The starting design is an antibody Fv set against a largely helical face of a DUF721 domain-containing protein from Candidatus Marinimicrobia.

Target: MMKSIKGPLTALLTRLTGPRALIEHEAFHKWREVVGEKIAAVTEPEKIVSGVLYVRVRDHVWRNELMMMSGELVERYRSLMGETVVKKIKFI

Starting design: VH: EVQLVESGGGLVQPGGSLRLSCAASGFSLINIDMSWVRQAPGKGLEWVASIDGRLGTTDYADSVKGRFTISADTSKNTAYLQMNSLRAEDTAVYYCARDRPFTNVFDLWGQGTLVTVSS VL: DIQMTQSPSSLSASVGDRVTITCRASQDILFYLAWYQQKPGKAPKLLIYSAKFLYSGVPSRFSGSGSGTDFTLTISSLQPEDFATYYCQQDKRFPLTFGQGTKVEIK

In silico complex, binder last:
Amino acid sequence: MMKSIKGPLTALLTRLTGPRALIEHEAFHKWREVVGEKIAAVTEPEKIVSGVLYVRVRDHVWRNELMMMSGELVERYRSLMGETVVKKIKFI
Amino acid sequence: EVQLVESGGGLVQPGGSLRLSCAASGFSLINIDMSWVRQAPGKGLEWVASIDGRLGTTDYADSVKGRFTISADTSKNTAYLQMNSLRAEDTAVYYCARDRPFTNVFDLWGQGTLVTVSS
Amino acid sequence: DIQMTQSPSSLSASVGDRVTITCRASQDILFYLAWYQQKPGKAPKLLIYSAKFLYSGVPSRFSGSGSGTDFTLTISSLQPEDFATYYCQQDKRFPLTFGQGTKVEIK
């Protein structure tokens, strides 16, 4: 049985990799619902890497305001999806 | 000092018209959302109208839709509520309010102006 | 339309009491909820936004909690200046709607 470690390891890696990718894809897709129409209108989520959601700001006059709100927006994600999905939001 | 000051309230007959003004000081209305909220004597708060300061789009409560018009003039730093075809049930204190950025949550309120619609 | 229902409609309390006010939305509003305080003859003042975040200058004895449809405003130790009417308000979608208010009175 110890020589069949590829099966359990593969299953573990699949569980860790697959569920994470699906959850991050869901988080990316839920941007508008989480932040509301007004923020969504001036932003576009670009990528999520290791729990950091990178969001492009279309109207740079609001960049500092959005940066100050980032903690609130992370808490909205946490309330909706759980603590480990979106850990930080960076506005680019 | 940051404040909002309403004016233009008063006594008006049913079917009449009135224009409320909301002068902002200490901040600019440019790209700022503004709203009107009313409170009938002894009653709770009722949202009336909002204007998006960036897009100029407006939203109205069903009870005032087609009769009231919200607008803003950034050159005068003033928001307005034009009220037409007034009814007795429009009697209230009218507050103007600043919407917190990216929300419809009101972080600054005027002291209100009373509108009385009575024969 | 999203109906907001507050409970209780009124309550009597003493200075130092812990006061809890609830607000229920007729639909899921996630965290799009604010709390206001209004004293007689005065405009409302914002206390809590996004369900649980304390607005600038508001004393830390105020706190908000909840998400979805059930929300709570708590005053941990009531002070003389806290006797007022409290309103919840949703900003998830238009029309914006307020609860009917909760009056907190001196016992």

Nothing here is measured in a laboratory: every structure and outcome is a computer prediction. Binder residues carry VH or VL and are numbered sequentially along each chain; unprefixed residues are the target's.

VH Phe102, in CDR-H3, nestles among Lys38, Ile39, Val42, Trp62, Glu65 and Leu66. On either side, VH Asp33 pairs with Lys38 and VH Arg100 with Glu72. CDR-L1 lies along Glu33 to Gly36, while CDR-L2 covers Glu72, Glu75 and Arg76. This design is our first incumbent, the best so far, which each variant modifies and is compared with.

Is this binder improved by VL Phe31Ser/Tyr32Phe?

Result: It appears not; predicted binding is about the same. In CDR-L1, VL Ser31 trades packing against Val34 and Arg76 for a hydrogen bond to Arg76. VL Phe32 loses the tyrosine's hydrogen bonds to the backbone of Glu33, Val34 and Gly36, but rests against Val34 to Gly36 and Arg76. Gains and losses may cancel, and the incumbent stays.

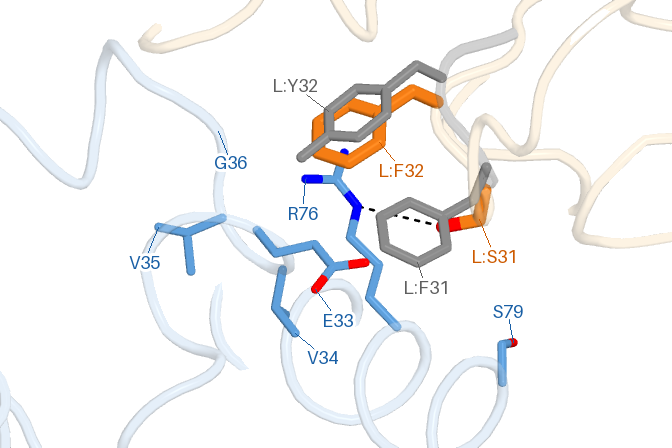
VL Phe31Ser/Tyr32Phe beside Glu33 to Gly36 and Arg76, with old side chains gray, new ones orange and target residues blue. Dashes in these pictures mark polar contacts in a single prediction; the discussion ignores those that don't recur across predictions.

Would the binder bind better or worse after VL Tyr49Lys/Phe53Lys?

Result: Far worse, the prediction says. Framework VL Tyr49 lies against Glu72, and VL Phe53 against Glu72 and Glu75. Lysines might seem natural partners for these acids, yet the variant has no reliable placement. Flexible charges probably substitute poorly for broad aromatic surfaces.

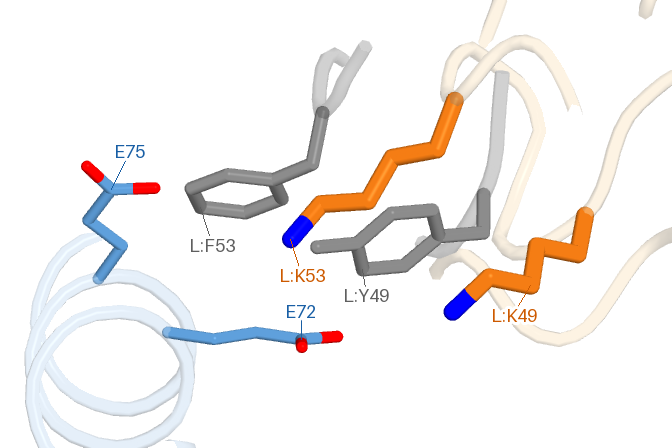
VL Tyr49Lys/Phe53Lys near Glu72 and Glu75.

Does VH Asn104His/VL Tyr32Phe sacrifice binding strength?

Result: No, predicted strength is roughly preserved. In CDR-H3, VH His104 leans on Lys38, which the asparagine only grazes. VL Phe32 exchanges hydrogen bonds for contact with Gly36. The tyrosine's hydroxyl again looks dispensable, but without a gain we keep the incumbent.

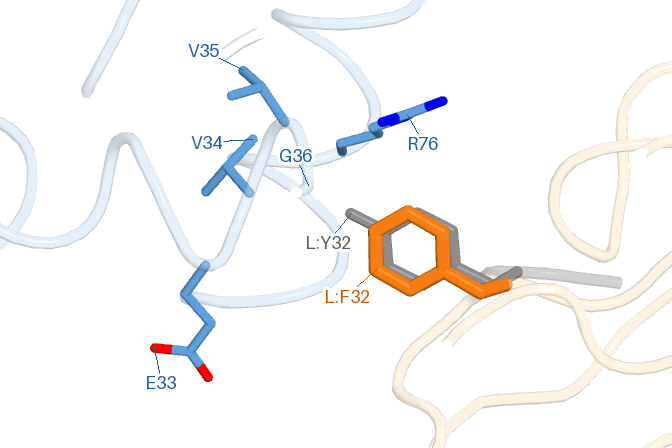
VL Tyr32Phe beside Glu33 to Gly36 and Arg76.

How would VH Arg54Lys/Pro101Thr with VL Lys52Arg change the binder's engagement with the target?

Result: It greatly weakens predicted engagement. VH Arg54 skims Ala41, Val42 and Asp59, VH Pro101 sits against Trp62 and Glu65, and VL Lys52 pairs with Glu75. Both basic positions keep their charge, so the uncertain docking may reflect a loosened CDR-H3 without its proline, though we cannot separate the replacements.

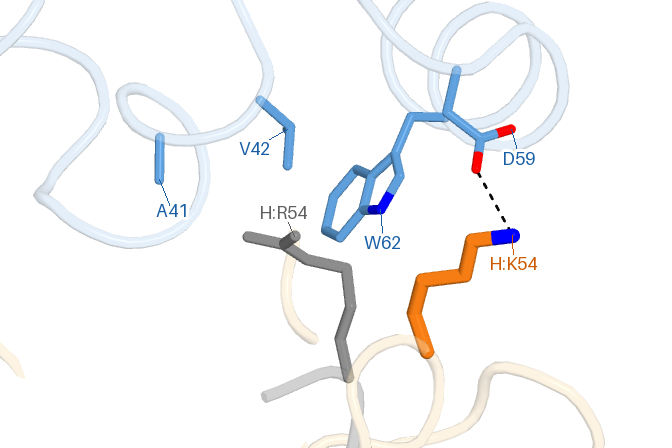
VH Arg54Lys near Ala41, Val42, Asp59 and Trp62.

Is this binder improved by VL Ser50Tyr/Phe53His?

Result: It appears not; predicted binding worsens sharply. Little VL Ser50 hydrogen-bonds to Glu72 and Arg76, where a tyrosine may not fit. Histidine also offers Glu72 and Glu75 a smaller, more polar ring than VL Phe53. No convincing arrangement emerges.

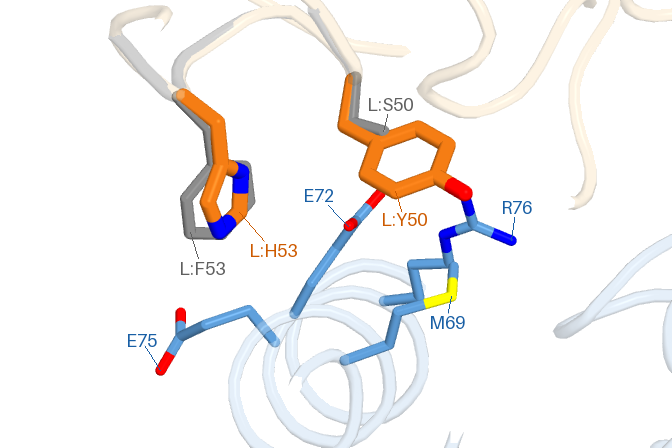
VL Ser50Tyr/Phe53His laid onto the incumbent's pose, near Glu72, Glu75 and Arg76.

Would the binder bind better or worse after VH Pro101Glu/VL Tyr32Trp?

Result: Much worse, apparently, with the modelled position left unclear. Replacing VH Pro101 could bring a negative charge close to Glu65, and tryptophan may crowd the target backbone that VL Tyr32 hydrogen-bonds to. Either could be responsible.

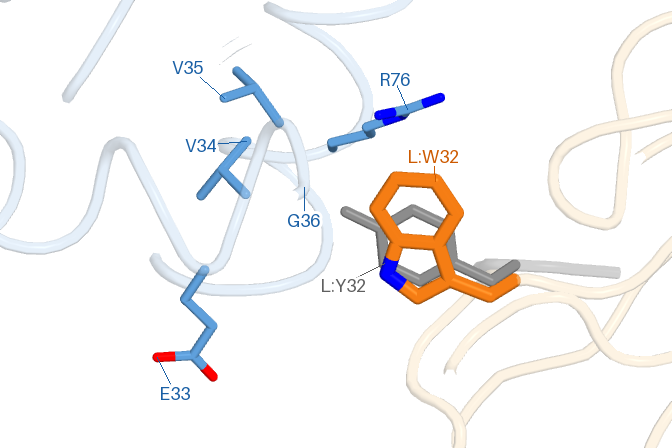
VL Tyr32Trp beside Glu33 to Gly36 and Arg76.

Does VH Phe102Ser/VL Phe31Tyr sacrifice binding strength?

Result: Yes, a great deal of predicted strength is lost, along with any dependable fit. Serine cannot fill the space VH Phe102 occupies among Ile39, Trp62 and Leu66. That seems a likelier cause than adding a hydroxyl to VL Phe31, beside Val34 and Arg76.

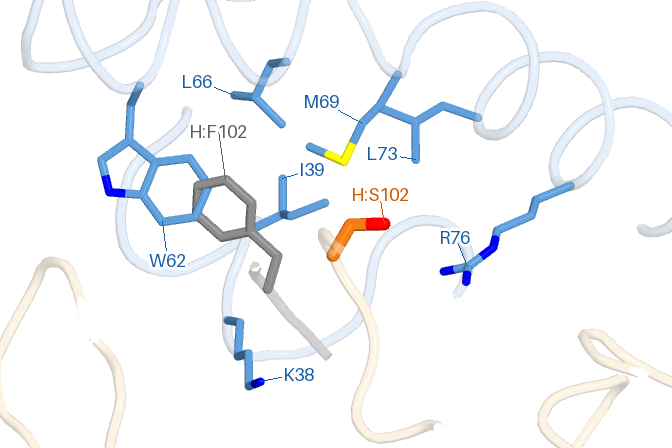
VH Phe102Ser among Lys38, Ile39, Trp62, Leu66 and Met69.

How would VH Arg100Lys with VL Tyr32Leu/Lys52Asp change engagement?

Result: It weakens predicted engagement severely. VH Lys100 keeps the charge that pairs with Glu72, but has less reach. VL Leu32 removes the ring beside Gly36, and VL Asp52 would face Glu75 with a like charge instead of a salt bridge. With no trustworthy complex to inspect, all remain suspects.

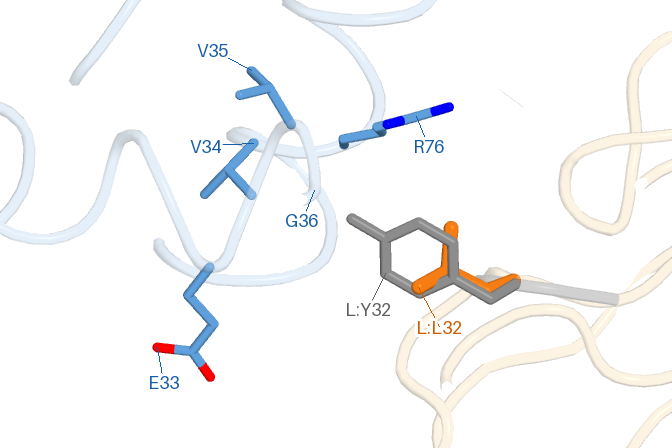
VL Tyr32Leu laid onto the incumbent's pose, beside Glu33 to Gly36.

Is this binder improved by VH Asp99Thr/Arg100Glu?

Result: It appears not; predicted binding falls steeply and the docking becomes doubtful. In CDR-H3, VH Asp99 has no consistent target partner, whereas VH Arg100 forms a salt bridge with Glu72. Turning that attraction into repulsion is the plausible explanation.

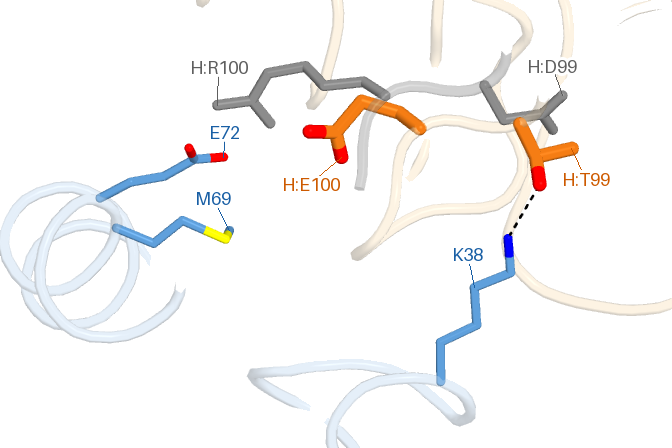
VH Asp99Thr/Arg100Glu near Lys38, Met69 and Glu72.

Would the binder bind better or worse after VH Pro101Asn/VL Phe31Asp?

Result: Far worse, as modelled, with no settled orientation. Polar side chains replace nonpolar contacts with Trp62 and Val34. VL position 31 has already accepted serine in one variant, so suspicion leans toward losing the proline, although aspartate's charge could also matter.

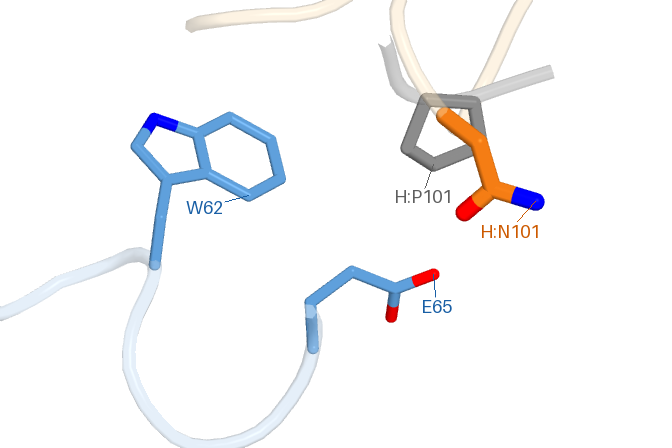
VH Pro101Asn laid onto the incumbent's pose, near Trp62 and Glu65.

Does VH Gly53Leu with VL Tyr32Phe/Arg93Lys sacrifice binding strength?

Result: No, predicted strength improves, and this becomes the incumbent. VL Phe32 lies against Val35 and Gly36 in place of the tyrosine's hydrogen bonds, while VH Arg54 takes over contact with Trp62 from VH Pro101. Neither VH position 53, in CDR-H2, nor VL position 93, in CDR-L3, steadily touches the target before or after. Since VL Tyr32Phe also appears in variants with no gain, the contacts leave this improvement unexplained.

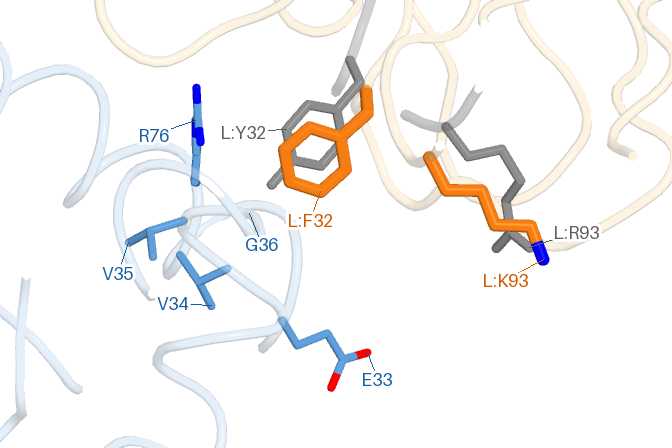
VL Tyr32Phe/Arg93Lys, with Glu33 to Gly36 and Arg76 drawn.

How would VH Phe102Val/VL Phe32Leu change engagement?

Result: It weakens predicted engagement drastically, and no credible pose remains. The incumbent's VH Phe102 now also reaches Met69, and VL Phe32 covers Val35 and Gly36. Both replacements stay hydrophobic, which suggests that at least one site needs a ring's size and flatness.

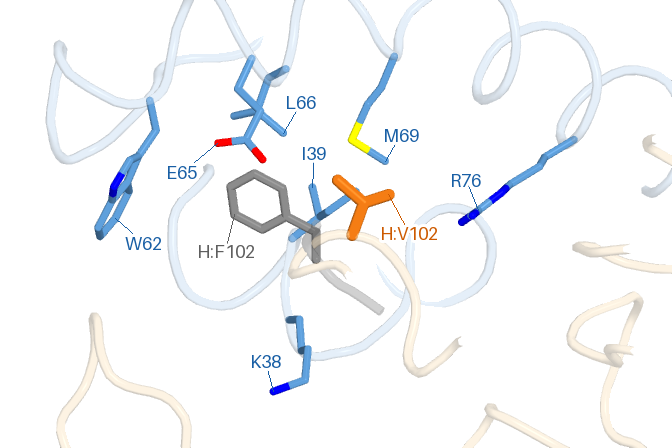
VH Phe102Val laid onto the incumbent's pose, among Lys38, Ile39, Trp62, Leu66 and Met69.

Is this binder improved by VH Asp33Asn/Phe102Met with VL Tyr49His?

Result: It appears not; predicted binding is far poorer and the placement uncertain. VH Asn33 lacks the charge for a salt bridge with Lys38, VH Met102 puts a flexible chain in the phenylalanine's pocket, and VL His49 offers Glu72 a smaller ring. Modest losses may be adding up.

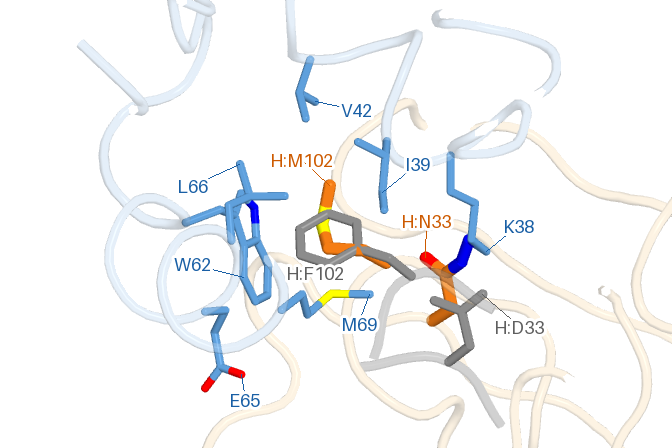
VH Asp33Asn/Phe102Met near Lys38, Ile39, Val42, Trp62 and Leu66.

Would the binder bind better or worse after VH Ile32Thr/Asp52Ser?

Result: Better, by prediction, and both replacements carry forward. VH position 32, in CDR-H1, has no regular target contact either way. In CDR-H2, serine gives up the salt bridge that VH Asp52 makes to Lys38 in the incumbent. Meanwhile VH Leu55 settles against Lys38, and VH Thr103 regains a backbone hydrogen bond to it that the starting design also has. Perhaps the lysine is freed to sit more favorably.

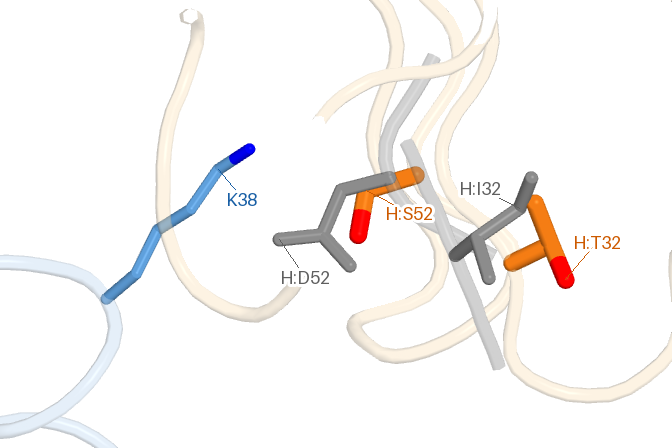
VH Ile32Thr/Asp52Ser near Lys38.

Does VH Asp99Glu/Asp107Leu sacrifice binding strength?

Result: No, predicted strength rises, and this variant becomes the incumbent. VH Asp99 only brushes Lys38, whereas the longer glutamate forms a salt bridge with it. That extra reach is a plausible cause, though VH Asp107Leu, also in CDR-H3, may contribute without any lasting target contact.

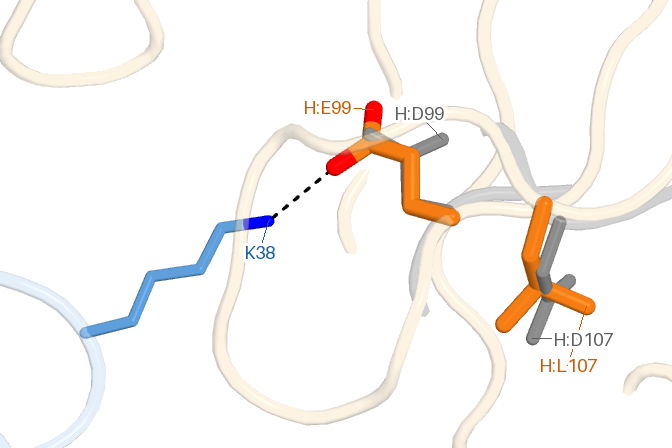
VH Asp99Glu/Asp107Leu near Lys38.

This incumbent is the best design overall, carrying VH Ile32Thr/Asp52Ser/Gly53Leu/Asp99Glu/Asp107Leu and VL Tyr32Phe/Arg93Lys. Its predicted binding is far better than the start's, although confidence in the modelled interface is only moderate.

Final design: VH: EVQLVESGGGLVQPGGSLRLSCAASGFSLINTDMSWVRQAPGKGLEWVASISLRLGTTDYADSVKGRFTISADTSKNTAYLQMNSLRAEDTAVYYCARERPFTNVFLLWGQGTLVTVSS VL: DIQMTQSPSSLSASVGDRVTITCRASQDILFFLAWYQQKPGKAPKLLIYSAKFLYSGVPSRFSGSGSGTDFTLTISSLQPEDFATYYCQQDKKFPLTFGQGTKVEIK

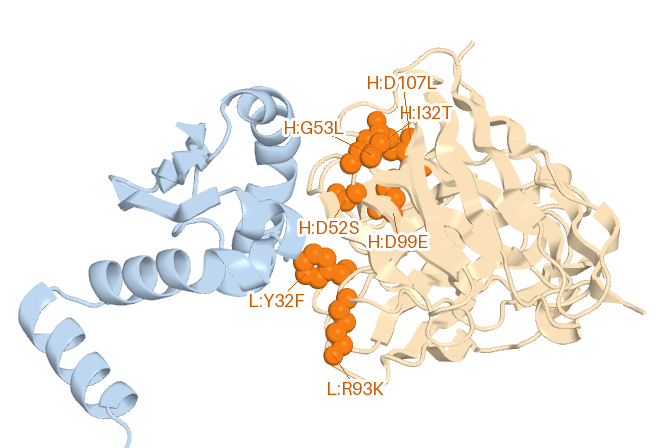
The whole final complex, with the target pale blue, the binder pale orange and side chains that differ from the start as orange spheres.

So what does this target want? The predictions favor phenylalanine at VH 102, filling the pocket around Ile39, Val42, Trp62, Leu66 and Met69, with proline before it. They favor acids at VH 33 and VH 99 for Lys38, with VH Leu55 alongside, though an acid at VH 52 is unnecessary. The target's glutamates take basic partners: VH Arg54 for Glu65, VH Arg100 for Glu72, and VL Lys52 for Glu75, despite nearby Arg78. They also favor aromatic rings at VL 49 and VL 53 around a small, hydrogen-bonding VL Ser50, and phenylalanine or tyrosine at VL 32.

The predictions argue against stripping out those rings, enlarging VL Ser50, replacing VH Pro101 or facing the glutamates with acids. Because every variant combines replacements, these preferences are inferences rather than isolated effects.